The target is a nuclear transport factor 2 domain-containing protein from Agaricineae.

Target sequence: MPTRTRQLTSADIGKAKAWVQEMYRMADSNDVRMVPTFIDDNAVLYLSGSQSLTGRLALERLFQWEYGACARINHIIRDISAGQIYVELWVTYQFKNGLQQSFKYVATWHKSPEDQRASRVDLEGDFSQVFQELTTVAGPPPL

Starting nanobody, numbered sequentially like the target: DVQLQASGGGSVQAGGSLRLSCVASQNIPSTSTRGWYRQVPGSQRERVALIRSERTNYAGSVEGRFTISRDNAKNSIYLQMNNLKPEDSAVYYCRAFKGDFYWGQGTQVTVSS

Structure prediction before any mutation:
Amino acid sequence: MPTRTRQLTSADIGKAKAWVQEMYRMADSNDVRMVPTFIDDNAVLYLSGSQSLTGRLALERLFQWEYGACARINHIIRDISAGQIYVELWVTYQFKNGLQQSFKYVATWHKSPEDQRASRVDLEGDFSQVFQELTTVAGPPPL
Amino acid sequence: DVQLQASGGGSVQAGGSLRLSCVASQNIPSTSTRGWYRQVPGSQRERVALIRSERTNYAGSVEGRFTISRDNAKNSIYLQMNNLKPEDSAVYYCRAFKGDFYWGQGTQVTVSS
């Protein structure tokens, strides 16, 4: 994870915020095409703890599984810090079995200003209850 | 709940230095984000610096002058503030995430010209 490669301009910061907003808007539409739009072919997703998932196709399968189990996912962006793309979120999952789960988490997206897609995302939060309910509705995750 | 206690504020002449400390009441893993924010009365709190693992993030207005660091054994983060300017005067707050977001109570920094 680079600590700092060059000083960001105001335009760079604005573009990073717009990128985050558009990515979550598309994700909240249950549109798995957000993956090839915003995520590199070889990107890595790190979940809290030691779990990780590598590659755009693996991430597409994971998100297809997630979207298939949910009536709605709604991300509320609470803060964006653009020097490193750091996003504070409140998320609500509405599962197809009628249950609902809300929680807070942090996503750190690794994307240089020149790139259109991220090479890594780190998630900090407790996803265990969401994964349990997704598994109940849609079967085991495609990991 | 996590309790955060910030300290080390004070008054200093422009060009001077201060070091802020923030101790947490619980262990916070190095993989969890912590940071410093500041607030001038009447304004929103603004990010000053963040640290997660070995990565740091700074607001442009403090880059090159401020350094965030961590001592996991003491459950602490620090902010070394050099070449202070009057516009750095604010209440400085530490923030941490551990399942929820937590704020410290803040420490006043006053920089006189």

All structures and binding outcomes here are computational estimates, and none has been measured.

The first variant makes the change N57H in the binder's CDR2, and predicted affinity stays about the same. N57 hydrogen-bonds to the backbone of target Q84. Histidine keeps that bond and rests against target G83 and Q84, while binder R47 gains contact with target Y86. The extra packing seems to add little, and the starting design is retained.

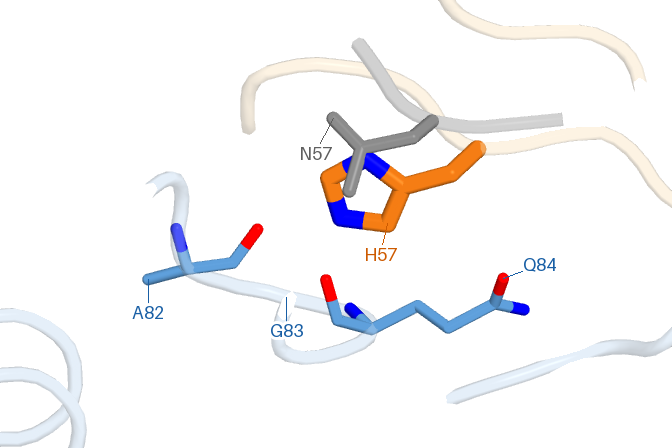
N57H beside target A82, G83 and Q84, with the old side chain in gray, the new one in orange and target residues in blue. Dashes in these pictures mark polar contacts in a single prediction; the description keeps to bonds found in a majority of the models.

R55D, also in CDR2, is predicted to strengthen binding. The arginine lies against target H110 but brings its positive charge close to target R120. Aspartate gives up the packing and removes that repulsion, although it sits near another like charge, target D122. Relief of the arginine pairing plausibly outweighs these costs, and the variant becomes the best design so far.

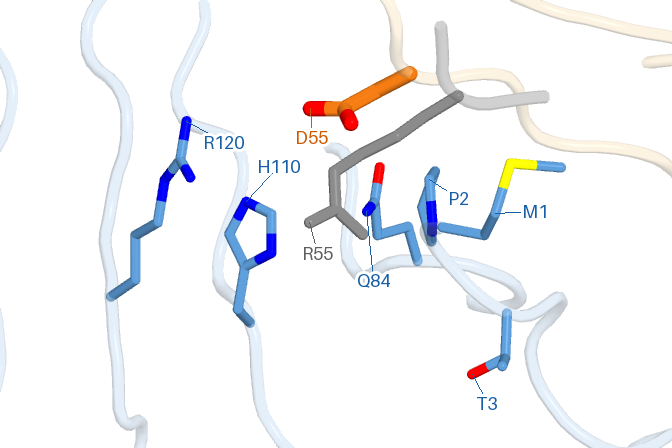
R55D with target Q84, H110, R120 and the N-terminal residues M1 to T3.

With D100Y in CDR3, predicted affinity decreases sharply. Binder D100 packs against target K104 and forms a salt bridge with it, whereas the tyrosine variant has no reliable placement on the target. The lost charge pair, the bulk of the ring or both could be responsible. D100 stays.

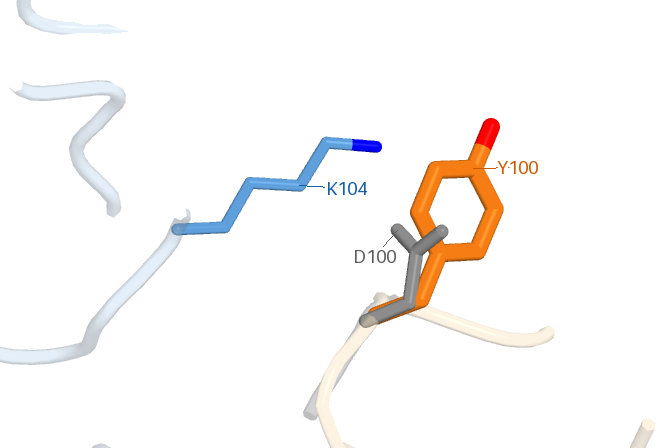
D100Y near target K104, with the variant overlaid on the earlier design's pose.

The CDR2 change Y58W leaves predicted binding essentially unaltered. Neither tyrosine nor tryptophan makes a lasting contact with the target, so the larger ring apparently has nothing to contribute. The change is not kept.

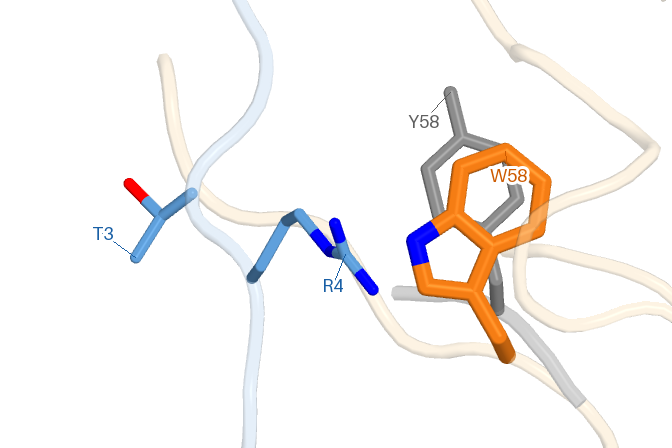
Y58W shown with target T3 and R4.

R95F, in CDR3, is predicted to diminish binding greatly. The binder's arginine forms a salt bridge with E88 on a target strand. Phenylalanine offers that carboxylate neither a charge nor a hydrogen-bond donor, which may explain why no dependable complex emerges. R95 is retained.

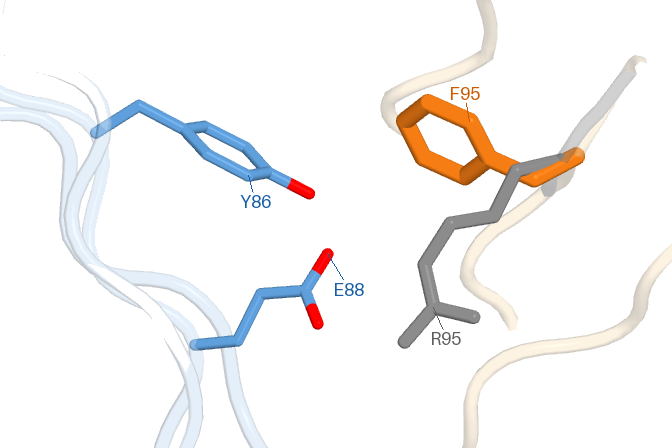
R95F near target Y86 and E88, with the variant superimposed on the earlier pose.

Predicted affinity falls steeply with F101Y, another CDR3 change. Binder F101 packs against target E88, K104 and V106, and with tyrosine the binder's position becomes uncertain. The only addition is a hydroxyl group, which suggests that the site lacks either room or a suitable partner for it. Phenylalanine stays.

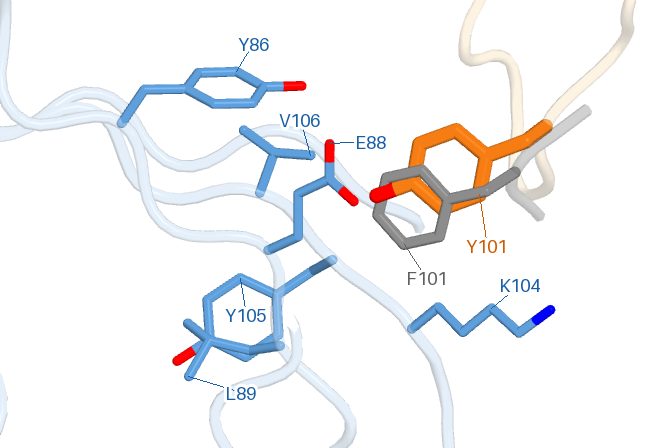
F101Y among target Y86, E88, L89, K104, Y105 and V106.

The next variant combines N57H with D100K, and the pair is predicted to boost binding. The binder shifts on the target. Where N57 bonded only to the Q84 backbone, H57 packs against target S81 and Y86 and hydrogen-bonds to S81 and the backbones of A82 and Q84. K100 gives up the aspartate's salt bridge with target K104 and only grazes target D126, so that bridge is dispensable in this arrangement.

The shift reaches other residues too. Binder Y37 and R95 gain hydrogen bonds to target Y86, and binder R47 forms a salt bridge with target D79. Binder T33 no longer packs on Y86, nor R52 on target E124, and D55 escapes the like charge of target D122. N57H made little difference earlier, but D100K has not been tried alone, so the gain belongs to the combination. Both changes enter the best design so far.

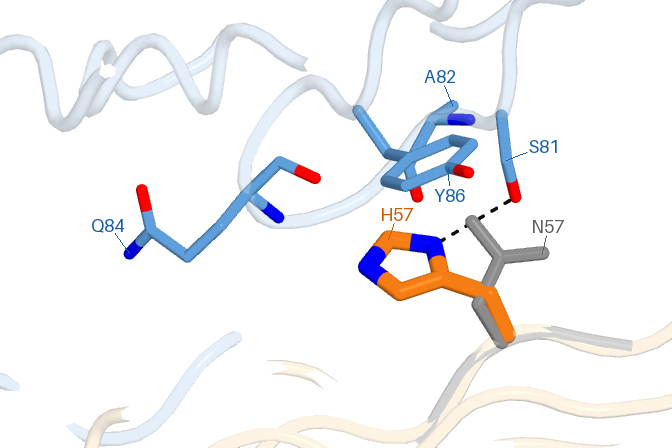
N57H with target S81, A82, Q84 and Y86, the old binder being laid onto the new pose.

Together, the CDR2 changes L50F and R52A are predicted to weaken binding severely. Binder L50 lies against target Y86, while R52, though close to the positive target R120, packs on D122 and forms a salt bridge with it. The variant finds no convincing fit. A ring may crowd Y86, and alanine cannot pair with D122, but the two effects cannot be separated. Neither change is kept.

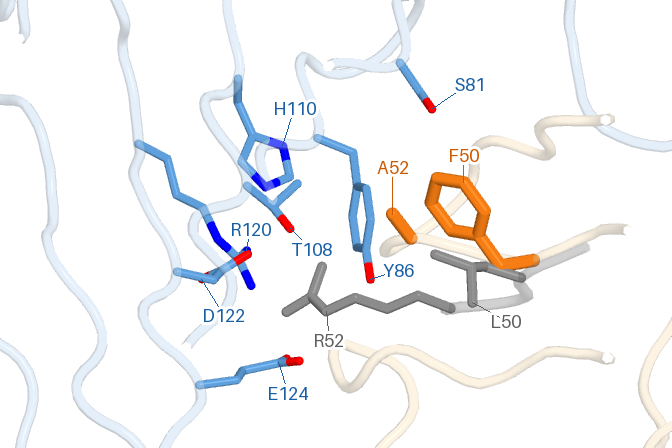
L50F and R52A with target S81, Y86, T108, H110, R120, D122 and E124.

When T33V in CDR1 is paired with R52G, predicted affinity decreases markedly. Binder T33 hydrogen-bonds to target E124 through both its backbone and its side chain. Valine is similar in shape but lacks the hydroxyl, and glycine at 52 removes the salt bridge to target D122. Either loss could account for the poorly defined complex, and both changes are dropped.

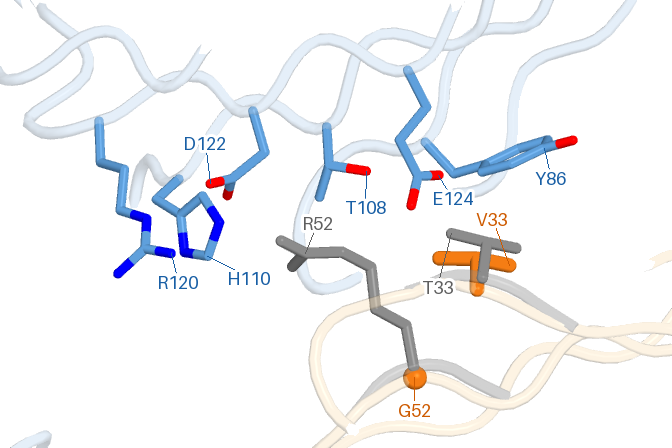
T33V and R52G overlaid on the earlier pose, with target Y86, T108, H110, R120, D122 and E124.

L50K is predicted to diminish binding substantially. Leucine gives the ring of target Y86 a compact, nonpolar neighbor, and with lysine the binder has no well-determined position. Putting a flexible, charged side chain into this hydrophobic contact is probably costly. L50 remains.

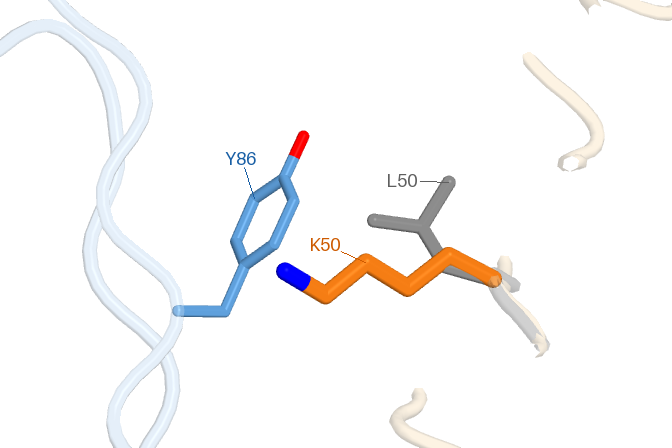
L50K beside target Y86, with the variant placed on the earlier design's pose.

Predicted affinity increases with R52K. Lysine preserves the arginine's packing and salt bridge with target D122, adds contact with target T108, and no longer holds its charge close to target R120. The smaller charged group appears to reach the acid while avoiding the nearby base. This variant is now the best design so far.

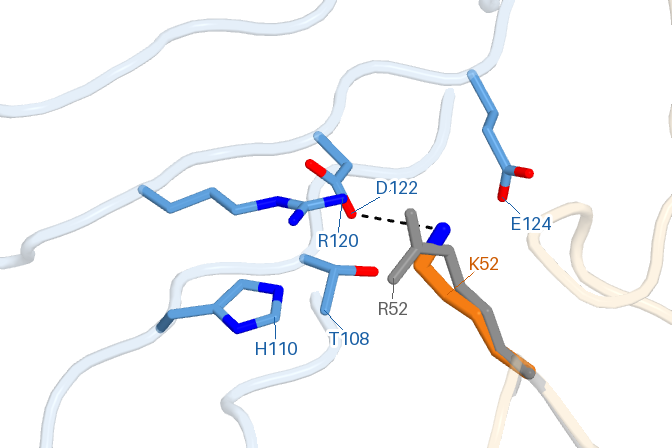
R52K among target T108, H110, R120, D122 and E124.

The change L50M is predicted to weaken binding. Methionine still packs on target Y86, and binder K52 gains a salt bridge with target E124, but hydrogen bonds are lost from binder Y37 to target Y86 and from binder Q44 to target R78. Nonpolar character alone seems insufficient here, and leucine's branched shape may seat the interface better. Leucine is kept.

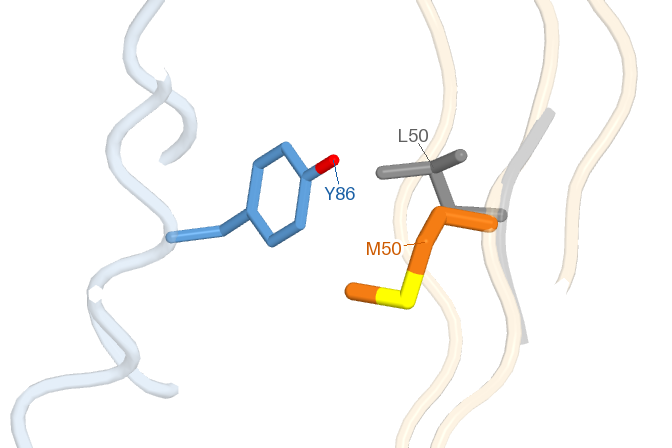
L50M next to target Y86.

K52N brings a large decrease in predicted affinity. The binder's lysine packs against target T108 and D122 and pairs with the charge of D122. Asparagine is shorter and neutral, and the variant cannot be placed with confidence. Like the earlier alanine and glycine variants, it points to a need for reach and positive charge at this position, so K52 stays.

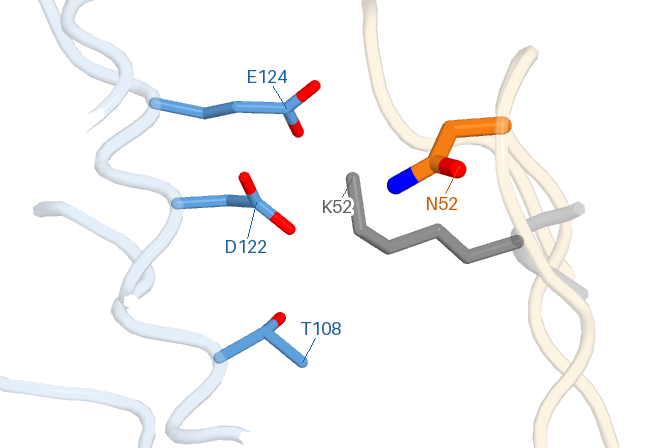
K52N with target T108, D122 and E124.

In CDR3, F97L is predicted to boost binding. In the best design so far, F97 lies against target S48, E124 and G125, whereas leucine contacts V106 and E124. Binder G99 gains a backbone-to-backbone hydrogen bond with target D126, and binder F101 trades contact with target E124 for packing on K104 and Y105. The smaller side chain may let the loop settle more snugly. This evidently offsets the loss of the same Y37 and Q44 bonds that disappeared with L50M, so those bonds are unlikely to explain that outcome by themselves. L97 is carried forward.

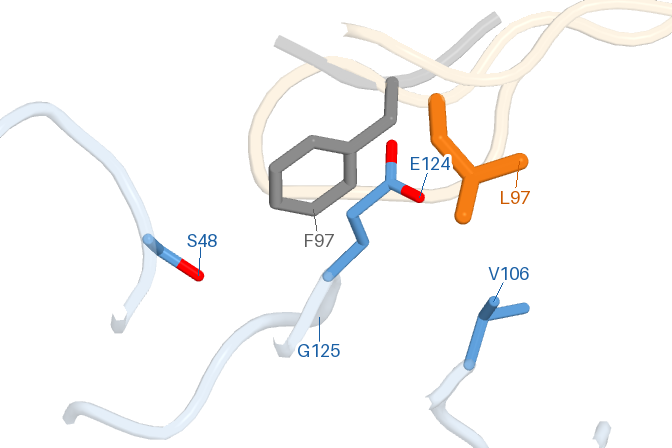
F97L with target S48, V106, E124 and G125.

F101L is predicted to weaken binding greatly. The binder's phenylalanine spans target K104, Y105 and V106, and with leucine no reliable binding arrangement is found. Leucine probably covers too little of this stretch of strand. Given the tyrosine result as well, the site seems to call for a flat ring without a polar tip, and F101 is retained.

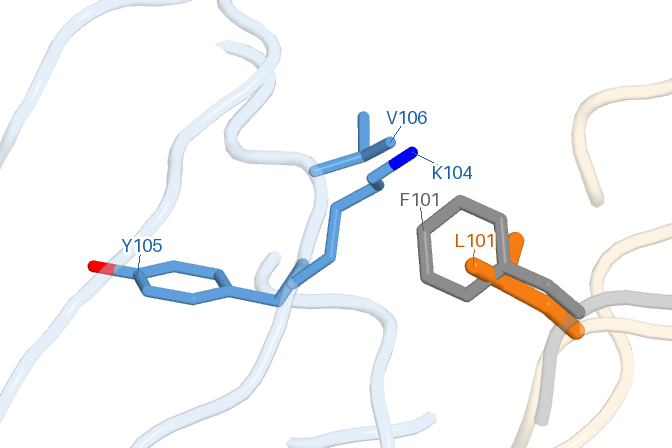
F101L against target K104, Y105 and V106.

With R95Y, predicted affinity drops heavily. Binder R95 now hydrogen-bonds to target Y86 as well as bridging to E88, despite lying near the positive target K104. Tyrosine can donate a hydrogen bond, yet like phenylalanine it leaves the complex ill defined. The likely common cause is the replacement of a flexible, positive partner for E88 with a rigid, neutral ring. The change is set aside.

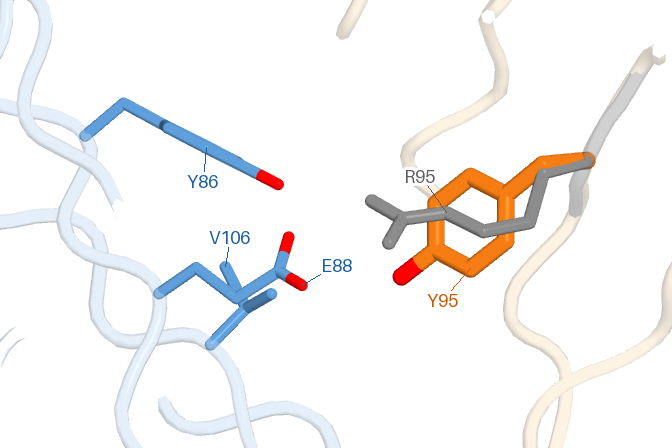
R95Y near target Y86, E88 and V106, with the variant superimposed on the earlier pose.

The best design overall carries R52K, R55D, N57H, F97L and D100K. It has a confidently modelled interface and is predicted to bind far more strongly than the starting nanobody.

Final sequence: DVQLQASGGGSVQAGGSLRLSCVASQNIPSTSTRGWYRQVPGSQRERVALIKSEDTHYAGSVEGRFTISRDNAKNSIYLQMNNLKPEDSAVYYCRALKGKFYWGQGTQVTVSS

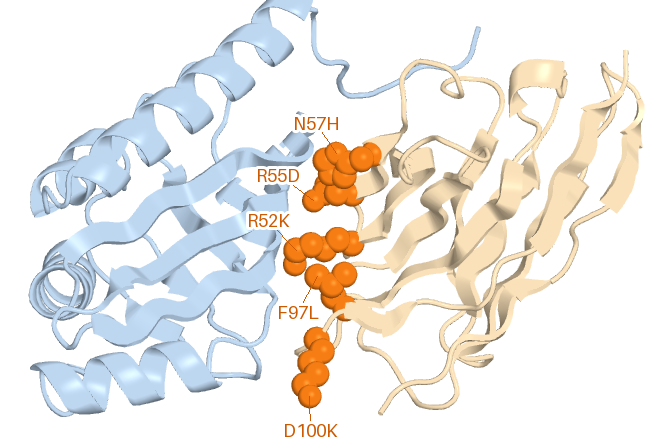
The final complex, with the target in pale blue, the binder in pale orange and the side chains that differ from the start as orange spheres.

The predictions favor a binder that meets the acids on the target's strands with complementary side chains. These are arginine at 95 for target E88, lysine at 52 for D122 and threonine at 33 for E124. In the binder's framework, R47 pairs with target D79 and Y37 bonds to E88. Near target R120, lysine at 52 and aspartate at 55 are each preferred to arginine.

The favored nonpolar contacts are specific in shape: leucine at 50 against target Y86, leucine at 97 against V106 and E124, and phenylalanine at 101 across K104 to V106. Histidine at 57 packs on target S81 and Y86 and bonds to S81 and A82, though its predicted benefit appears only together with lysine at 100.

The changes to avoid, by these predictions, are aromatic rings at binder position 95, short neutral residues at 52, lysine or methionine at 50, tyrosine at 100, and tyrosine or leucine at 101. A larger ring at 58, which makes no sustained contact with the target, offers no expected gain.